The target was a Uma2 family endonuclease from Cytophagales.

Target sequence: MVSSDKKRIYTVEEYLALEERSEIRHELYRGELYAMAGGTVNHNRLTRRVANLLENQPALKGCGVFSENLKVEVVRDGYYCYPDVVVACHPFDLRGTNQIIKQPRVIVEVLSKSTALADRGTKWQRYRKLPSLWYYMLVDQYSATIELFSRIEETDEWINSLYENGDDLIVLPRLNMEIFQKDIYNGIELHPEEEDVQEDA

Starting nanobody, numbered sequentially along the chain: QVKLQESGGGLVQPGESLTLSCAVSVRNLRIIGMGWYRQAPGKQREMVASIYGFDSIYYLDSVKGRFTVSRDNTKNTVKLQMNSLKPEDTAIYYCNAVVEINNKGKKYWGQGTQVTVSS

Modelled complex:
């Protein structure tokens, strides 16, 4: 991914017009554009796997599951992005001509080396303030590790849970959804980050 | 350490009712979800009804309006009231509990109870 270094400030209107014409997608944050990089094969596989598991939940009723290519407005006029997987349940979000999700219930990010700090830091700080959001899930592509942030009902407080074992059950109680950790990673060969060994030599 | 015991199955005629009950024996662990699955001969096991917390309840479309799930948290019991039973409801019904262990869910299953609705 190539980031913009020109420090141009884009209005939301300019950003949306650019995204209609651009071959590369951008996130908008406080007027600055950030070009999105391509992902790995495993990033794509995990994104699709999580989307499929959520789509096939028996309790998926009145909700839709979306992977890539769908913009989320996290902060009106301030932050727009493309999370890897989004679950939304509001009728306005689900209309077939809608291009921007505004009330996601679940956001899932598949971690990459270039995004992991942001996904745990600055993106999390913005997502946690989104009133509609009940769950934020981080899926590691280098180890079979999943982290879930769950909003405590009727508060702005969150519980963080870590899933590292195949028989661990990830539960989204407010949506009556369940996913075994192993079902996310089944059949996907993971490749731990190996670049730190090269640097010792 | 977690045991589930179903009761209430049997043979009934179409239109009759049954109540399934499941007692969950657990020590010093929180039950975050409870429910019922069923499996008819030659078919995959399917979720019939589940309840998470106080108000997150799911029903399979084909039983909605006829079946009611409830839980008694003081006795760790889940019940399935099955009204207006039909031959297609014939199956082995399995109790299920999701227990929180180290901030994670773990599913436990009963051994099943047969419900047969005569055709």
């Amino acid at each position: 991914m190539v980031s913009s270094d020109k420090k141009r400030i884009y209005t939301v209107e300019e950003y949306l017009a650019l995204e209609e014409r651009s071959e590369i997608r951008h996130e908008l944050y406080r007027g600055e554009l950030y070009a999105m990089a391509g992902g790995t094969v495993n990033h794509n596989r995990l994104t699709r796997r999580v989307a499929n598991l959520l789509e096939n939940q028996p309790a998926l009723k009145g909700c839709g599951v979306f992977s890539e290519n769908l913009k989320v407005e996290v902060v009106r006029d301030g932050y727009y992005c493309y999370p890897d997987v989004v679950v939304a349940c509001h009728p306005f979000d689900l209309r077939g001509t809608n291009q921007i999700i505004k009330q996601p219930r679940v956001i899932v990010e598949v971690l990459s080396k270039s995004t992991a700090l942001a996904d745990r830091g600055t993106k999390w700080q913005r997502y946690r303030k989104l009133p509609s959001l009940w769950y934020y899930m981080l899926v590691d592509q280098y180890s079979a590790t999943i982290e879930l942030f769950s909003r405590i009902e009727e508060t702005d407080e969150w519980i963080n849970s870590l899933y590292e074992n195949g028989d661990d059950l990830i539960v989204l109680p407010r949506l009556n959804m369940e996913i075994f950790q192993k079902d996310i990673y089944n059949g996907i060969e993971l490749h731990p980050e190996e670049e730190d060994v090269q640097e010792d030599a | 350490q977690v045991k589930l015991q179903e009761s209430g199955g049997g043979l009934v005629q179409p239109g009759e009712s049954l109540t399934l009950s499941c007692a969950v024996s657990v020590r010093n662990l929180r039950i975050i979800g409870m429910g019922w699955y069923r499996q008819a001969p030659g078919k995959q096991r399917e979720m019939v009804a589940s309840i998470y917390g106080f108000d997150s309840i799911y029903y399979l479309d084909s039983v909605k309006g006829r079946f009611t799930v409830s839980r008694d948290n003081t006795k760790n019991t889940v019940k399935l009231q099955m009204n207006s039973l039909k031959p297609e409801d014939t199956a082995i019904y399995y109790c299920n509990a999701v227990v929180e262990i180290n901030n994670k869910g773990k599913k436990y299953w009963g051994q099943g109870t047969q419900v047969t609705v005569s055709s």

All structures and binding effects described here were computed predictions, not measurements.

The first trial, p.Ser56Gly/p.Lys104Arg, came out far behind the starting design in the prediction. The nanobody's Ser56, in CDR2, had hydrogen-bonded to the target's Asn176 and the backbone of Pro173. Its Lys104, in CDR3, had formed a salt bridge with the target's Asp168, packed against that residue and Tyr163, and hydrogen-bonded to the backbone of Leu162. Glycine removed a hydroxyl and arginine reshaped a charge, but the variant could not be placed reliably, so its contacts were unknown.

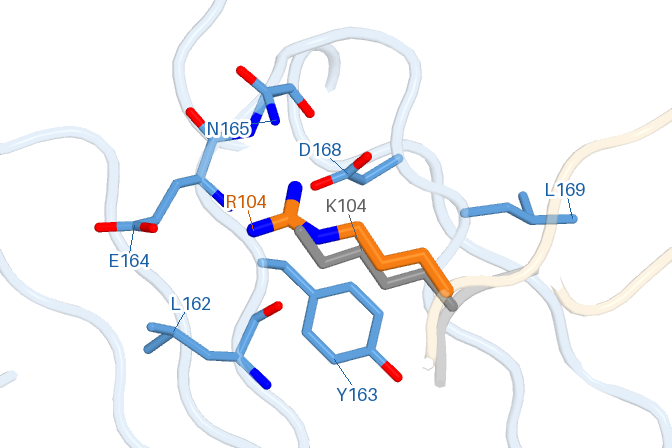
p.Lys104Arg overlaid on the earlier pose near the target's Tyr163 and Asp168, with the old side chain gray, the new one orange and target residues blue. Only one of the repeated predictions is pictured each time, with dashes for its possible hydrogen bonds; the text goes by what most predictions agree on, which may be fewer bonds.

Trial 2, p.Ser56Thr/p.Lys104Met, also fell far behind. Threonine kept the hydroxyl at binder position 56, while methionine offered a long side chain without the charge to pair with the target's Asp168. Losing that salt bridge may have mattered, although no dependable structure emerged to show it.

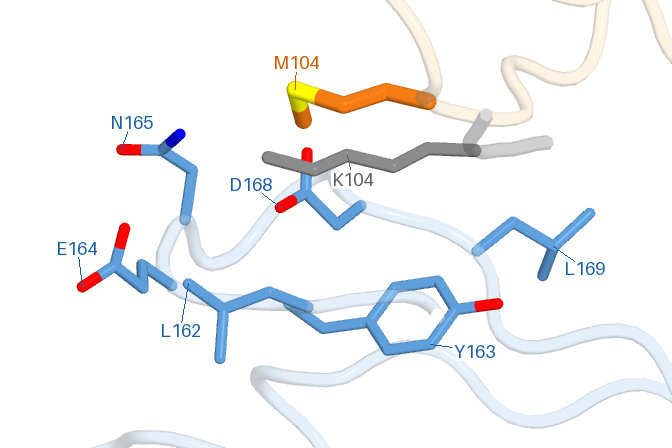
p.Lys104Met overlaid on the earlier pose, beside the target's Leu162, Tyr163 and Asp168.

With p.Ile32Tyr/p.Lys107Arg, trial 3 came out far behind as well. The binder's Ile32, in CDR1, had rested against the target's Val171. Its Lys107, in CDR3, had lain across the target's Leu169 and Phe180 and formed a salt bridge with Glu178. Both replacements were bulkier and might have disturbed the fit against these strands, but the variant's placement was uncertain.

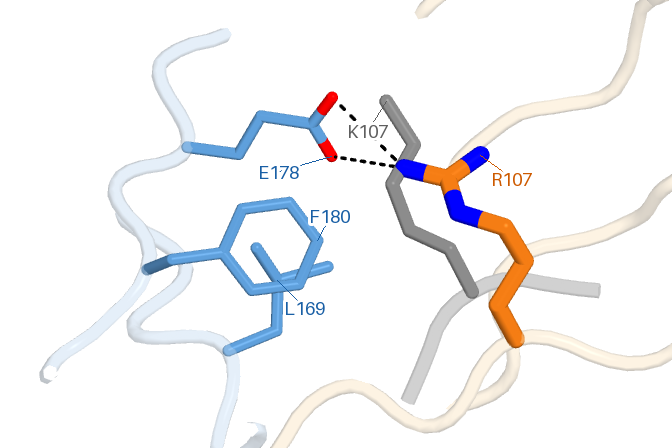
p.Lys107Arg with the target's Leu169, Glu178 and Phe180.

Trial 4 tested p.Ser56Tyr/p.Tyr58Leu, which the prediction put far behind. The binder's Tyr58, in CDR2, had packed against Pro58 and Ala59 in a target loop. Leucine gave up the flat ring, a shape well suited to proline, while position 56 gained one. Without a trustworthy pose, their effects could not be separated.

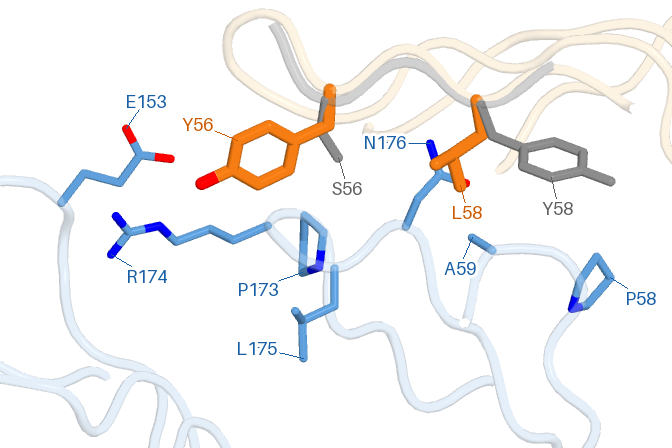
p.Ser56Tyr/p.Tyr58Leu overlaid on the earlier pose, near the target's Pro58, Ala59, Pro173 and Asn176.

In trial 5, p.Ser50Pro/p.Tyr58Phe came out far behind, again with no clear binding arrangement. The binder's Ser50, at the start of CDR2, had hydrogen-bonded to the target's Asn176. Proline has no hydrogen-bond donor and constrains the backbone, so it may have been disruptive, even though phenylalanine preserved the ring at binder position 58.

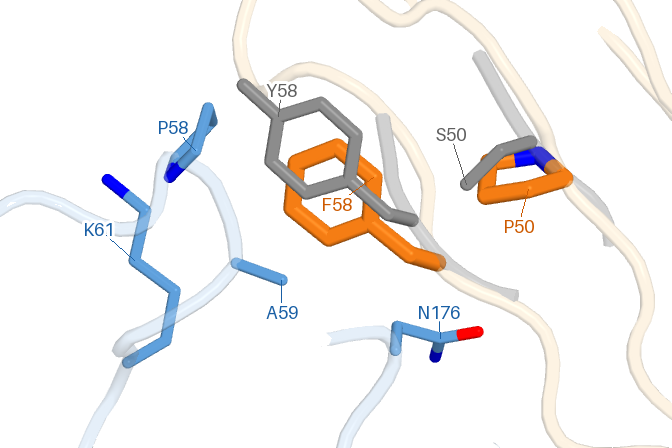
p.Ser50Pro/p.Tyr58Phe with the target's Pro58, Ala59 and Asn176.

Trial 6, p.Ile32Glu/p.Tyr58Trp, landed far behind in the prediction. It put a charge where the binder had touched the target's nonpolar Val171, and a larger ring where it had met Pro58 and Ala59. Either could have been costly, and no reliable complex was available to decide.

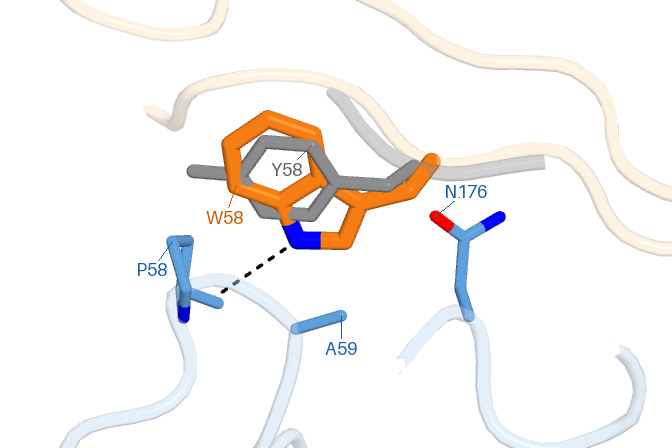
p.Tyr58Trp beside the target's Pro58, Ala59 and Asn176.

For p.Ile32Val/p.Tyr58Pro, trial 7, the computed result was likewise far behind. Valine shortened the side chain that had reached the target's Val171, and proline removed the aromatic ring and restricted the binder's backbone. Both could have weakened packing, though the new contacts remained unresolved.

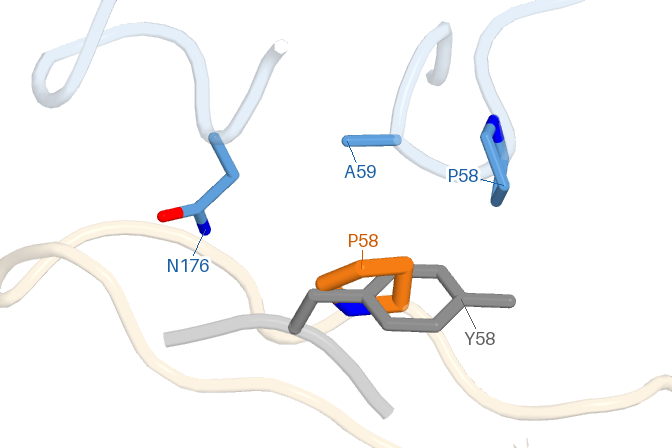
p.Tyr58Pro beside the target's Pro58, Ala59 and Asn176.

Trial 8 introduced p.Tyr52Phe/p.Ser56Thr and came out far behind. The binder's Tyr52, in CDR2, had nestled among the target's Val171, Pro173, Asn176 and Glu178, hydrogen-bonding to the glutamate. Phenylalanine lacks the hydroxyl for that bond. This was a plausible cause, but position 56 also changed and the pose was uncertain.

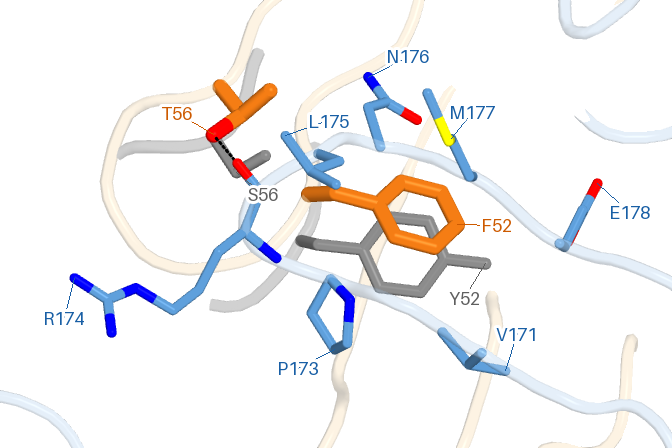
p.Tyr52Phe/p.Ser56Thr with the target's Val171, Pro173, Asn176 and Glu178.

The substitutions of trial 9, p.Val98Ile/p.Lys107Arg, left the design far behind in the prediction. The binder's Val98, in CDR3, had shared the target's Leu169 with Lys107. Both changes preserved the general chemistry, so side-chain shape may have mattered here, although no credible pose supported that inference.

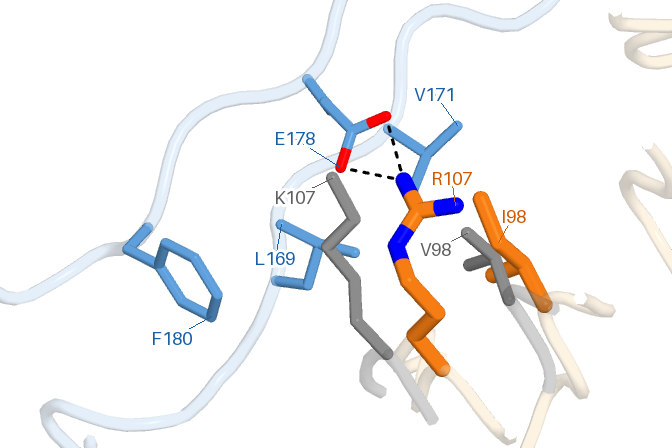
p.Val98Ile/p.Lys107Arg with the target's Leu169, Val171, Glu178 and Phe180.

Trial 10, p.Val98Ile/p.Lys107Ala, came out far behind too, and could not be positioned with confidence. Alanine had neither the charge for the target's Glu178 nor the length to cover Leu169 and Phe180. Because isoleucine 98 was present in both this binder and the previous one, it remained a suspect as well.

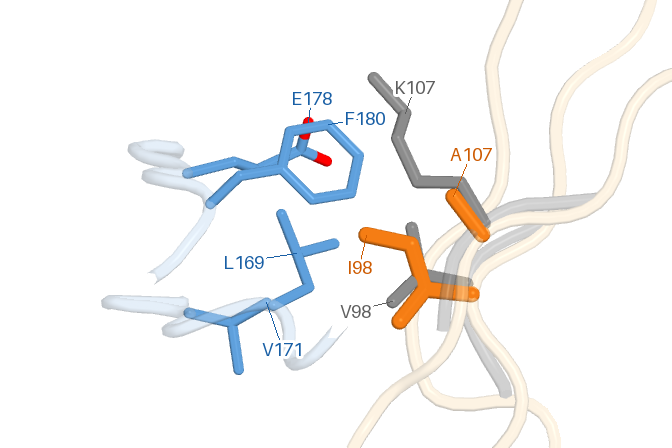
p.Val98Ile/p.Lys107Ala overlaid on the earlier pose, near the target's Leu169, Glu178 and Phe180.

In trial 11, the prediction placed p.Ser50Val/p.Tyr58Met far behind. Valine offered no polar group to the target's Asn176, and flexible methionine replaced the ring against Pro58 and Ala59. How the variant sat on the target was unclear.

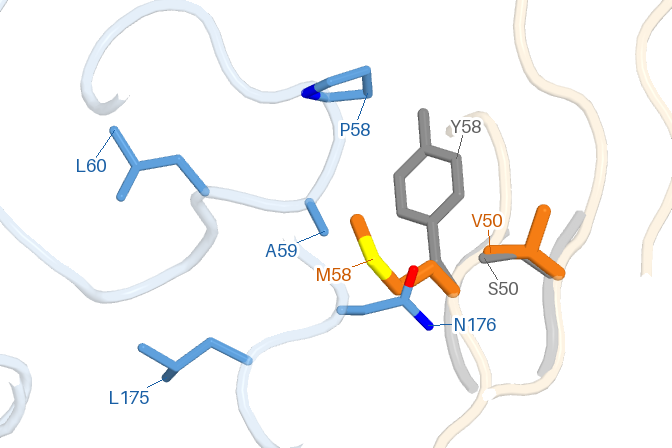
p.Ser50Val/p.Tyr58Met overlaid on the earlier pose, near the target's Pro58, Ala59 and Asn176.

Trial 12, p.Tyr52Phe/p.Ser56Phe, came out far behind. It removed the binder hydroxyls suited to bonding with the target's Glu178 and the backbone of Pro173, and it yielded no dependable pose. The starting design was still the running best.

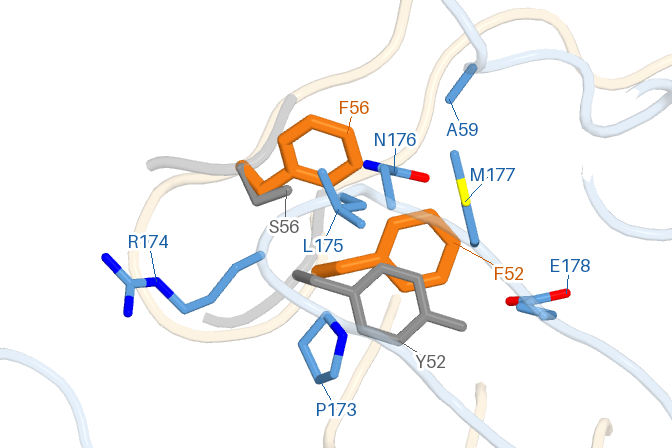
p.Tyr52Phe/p.Ser56Phe overlaid on the earlier pose, near the target's Pro173, Asn176 and Glu178.

Trial 13, p.Ile51Ser/p.Phe54Asp, came out far ahead in the prediction and became the running best. In the binder's CDR2, position 51 only grazed the target's Asn176 before and after, and position 54 made no lasting contact in either form. The neighboring Ser50 gained a backbone hydrogen bond to Asn176. Exchanging hydrophobic side chains for polar ones may have helped the loop settle, but their own contacts did not explain the gain.

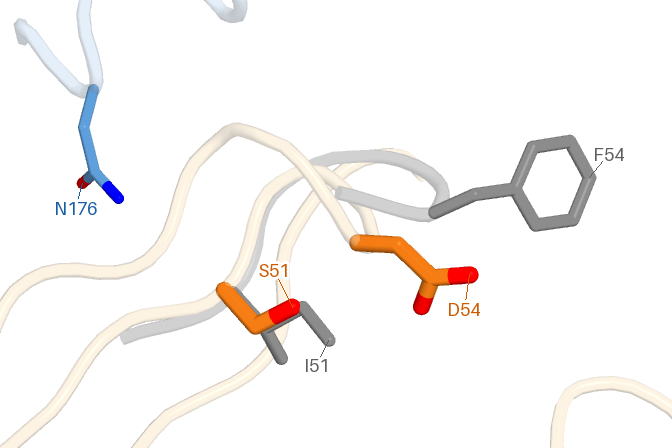
p.Ile51Ser/p.Phe54Asp with the target's Asn176.

Added to that design, p.Ile32Leu/p.Ser50Lys came out ahead in trial 14, so both substitutions were carried forward into a new running best. The binder's Lys50 kept the backbone bond to the target's Asn176 and traded serine's other hydrogen bond for a salt bridge with Glu178. Leu32 only brushed the target's Val171, where isoleucine had packed, and the binder's Asn103 stopped packing against Ile159. The new charge pair was the likelier benefit, though it was not tested alone.

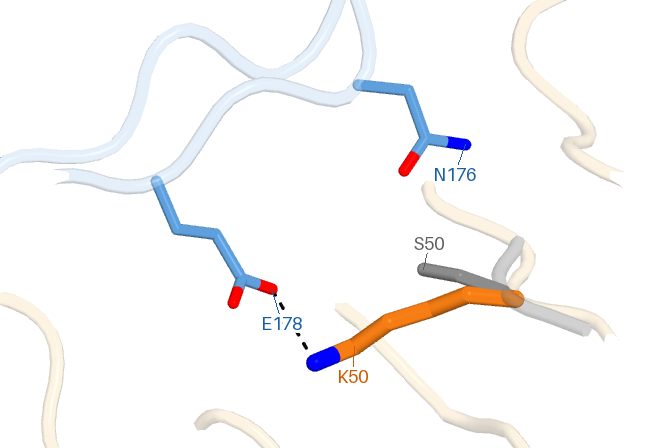
p.Ser50Lys with the target's Asn176 and Glu178.

Trial 15, p.Ser56Tyr/p.Ile57Thr, came out about level with the running best and was not kept. The binder's Tyr56 retained the backbone bond to the target's Asn176 and the packing against Arg174. It lost serine's bond to the Pro173 backbone, but hydrogen-bonded to Glu153 and Arg174 and packed against Glu153 and Pro173. Thr57, like isoleucine, scarcely reached Asn176, while the binder's Lys107 gained packing against Glu178. A large residue could therefore fit at position 56 in this background, yet the added contacts brought no net predicted gain.

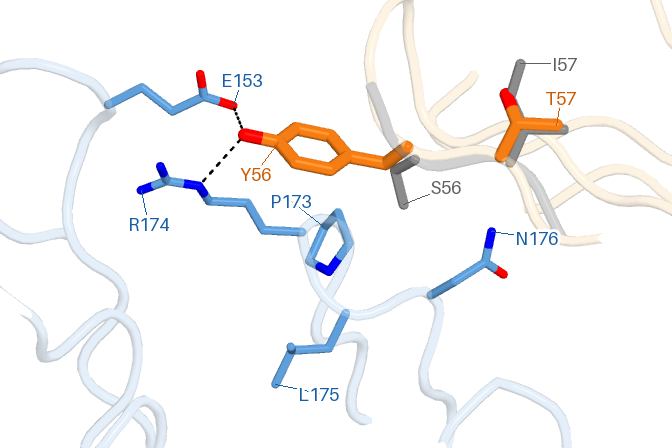
p.Ser56Tyr/p.Ile57Thr with the target's Glu153, Pro173, Arg174 and Asn176.

With p.Lys104Gln/p.Lys106Phe, trial 16 dropped far behind the running best and gave no reliable pose. The binder's Lys106 had only skimmed the target's Leu169, whereas Lys104 had been closely engaged, and neutral glutamine could not replace its salt bridge with Asp168. Since the arginine variant had also trailed, lysine's shape may have mattered along with its charge.

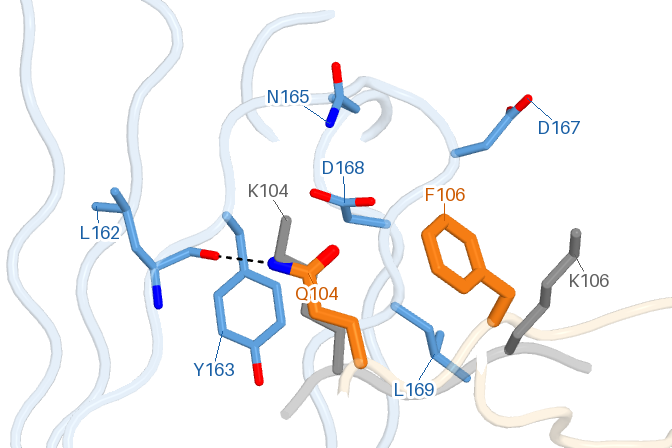
p.Lys104Gln/p.Lys106Phe with the target's Leu162, Tyr163, Asp168 and Leu169.

Trial 17, p.Lys50Ser/p.Lys107Arg, came out far behind in the prediction. The binder's restored Ser50 regained its hydrogen bond to the target's Asn176 but gave up the salt bridge with Glu178. Arg107 still paired with Glu178, yet no longer packed against Leu169 and Phe180. This suggested that Lys107 contributed through its hydrocarbon stem as well as its charge, although the reversal at position 50 may have shared the blame.

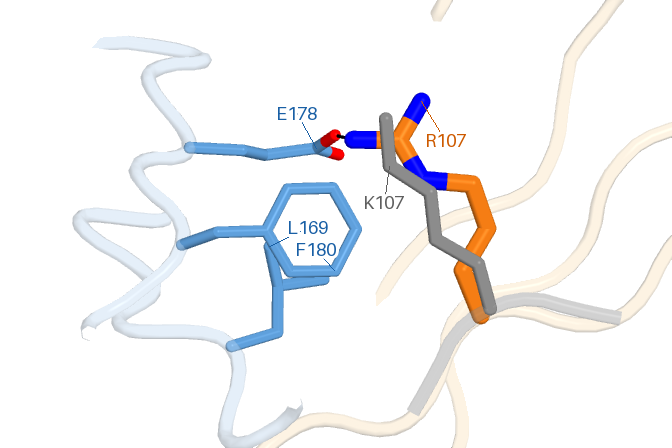
p.Lys107Arg beside the target's Leu169, Glu178 and Phe180.

In trial 18, p.Val98Leu/p.Asn103Phe came out behind, and the binder shifted on the target. Leu98 packed against the target's Val171 instead of Leu169. Phe103 packed against Ile159, and its backbone bonded to Tyr163 where that of asparagine had bonded to Ser161. The binder's Leu32 gained packing with Val171 and Pro173, but its Tyr52 lost both while picking up Ala59, and Lys50 lost its backbone bond to Asn176. The larger CDR3 side chains apparently made new contacts at the expense of CDR2.

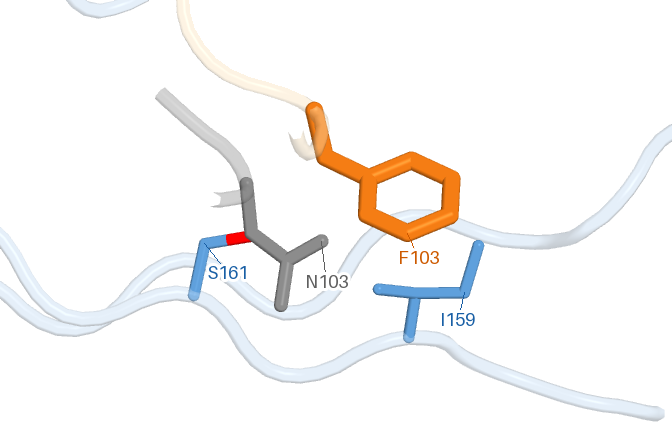
p.Asn103Phe with the target's Ile159 and Ser161.

The best design overall was that of trial 14, carrying p.Ile32Leu/p.Ser50Lys/p.Ile51Ser/p.Phe54Asp. It came out far ahead of the start, with a confidently predicted interface.

Its sequence was: QVKLQESGGGLVQPGESLTLSCAVSVRNLRILGMGWYRQAPGKQREMVAKSYGDDSIYYLDSVKGRFTVSRDNTKNTVKLQMNSLKPEDTAIYYCNAVVEINNKGKKYWGQGTQVTVSS

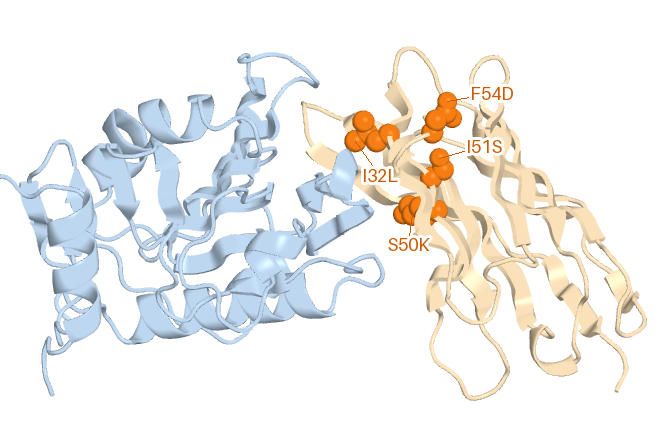
The whole final complex, with the target pale blue, the binder pale orange and the side chains that differ from the start as orange spheres.

Taken together, the predictions favored a binder that met the target's acidic residues and neighboring hydrophobic surface together. In CDR3, that meant Lys104 at the target's Asp168 and Tyr163, and Lys107 reaching Glu178 across Leu169 and Phe180. Compact Val98 also covered Leu169, while the backbones of Asn103 and Gly105 bonded to the target's Ser161 and Leu169, respectively.

In CDR2, the predictions favored Lys50 and Tyr52 converging on the target's Glu178, backbone bonds from positions 50 and 56 to Asn176, and Tyr58 against the target's Pro58 and Ala59. Serine or tyrosine could serve at position 56, and the polar pair Ser51 and Asp54 accompanied the largest gain despite hardly touching the target. From the framework, Met47 packed on the target's Pro58 and Asp61 paired with its Lys61. Like charges persisted between the binder's Asp55 and the target's Glu153, and between the binder's Lys64 and the target's Lys61, and relieving them went untested.

The predictions disfavored variants that replaced the binder's Lys104 or Lys107, even with arginine, removed the hydroxyl of Tyr52, replaced Tyr58 or enlarged Val98. Because every substitution came with a partner, these were patterns across variants rather than isolated effects.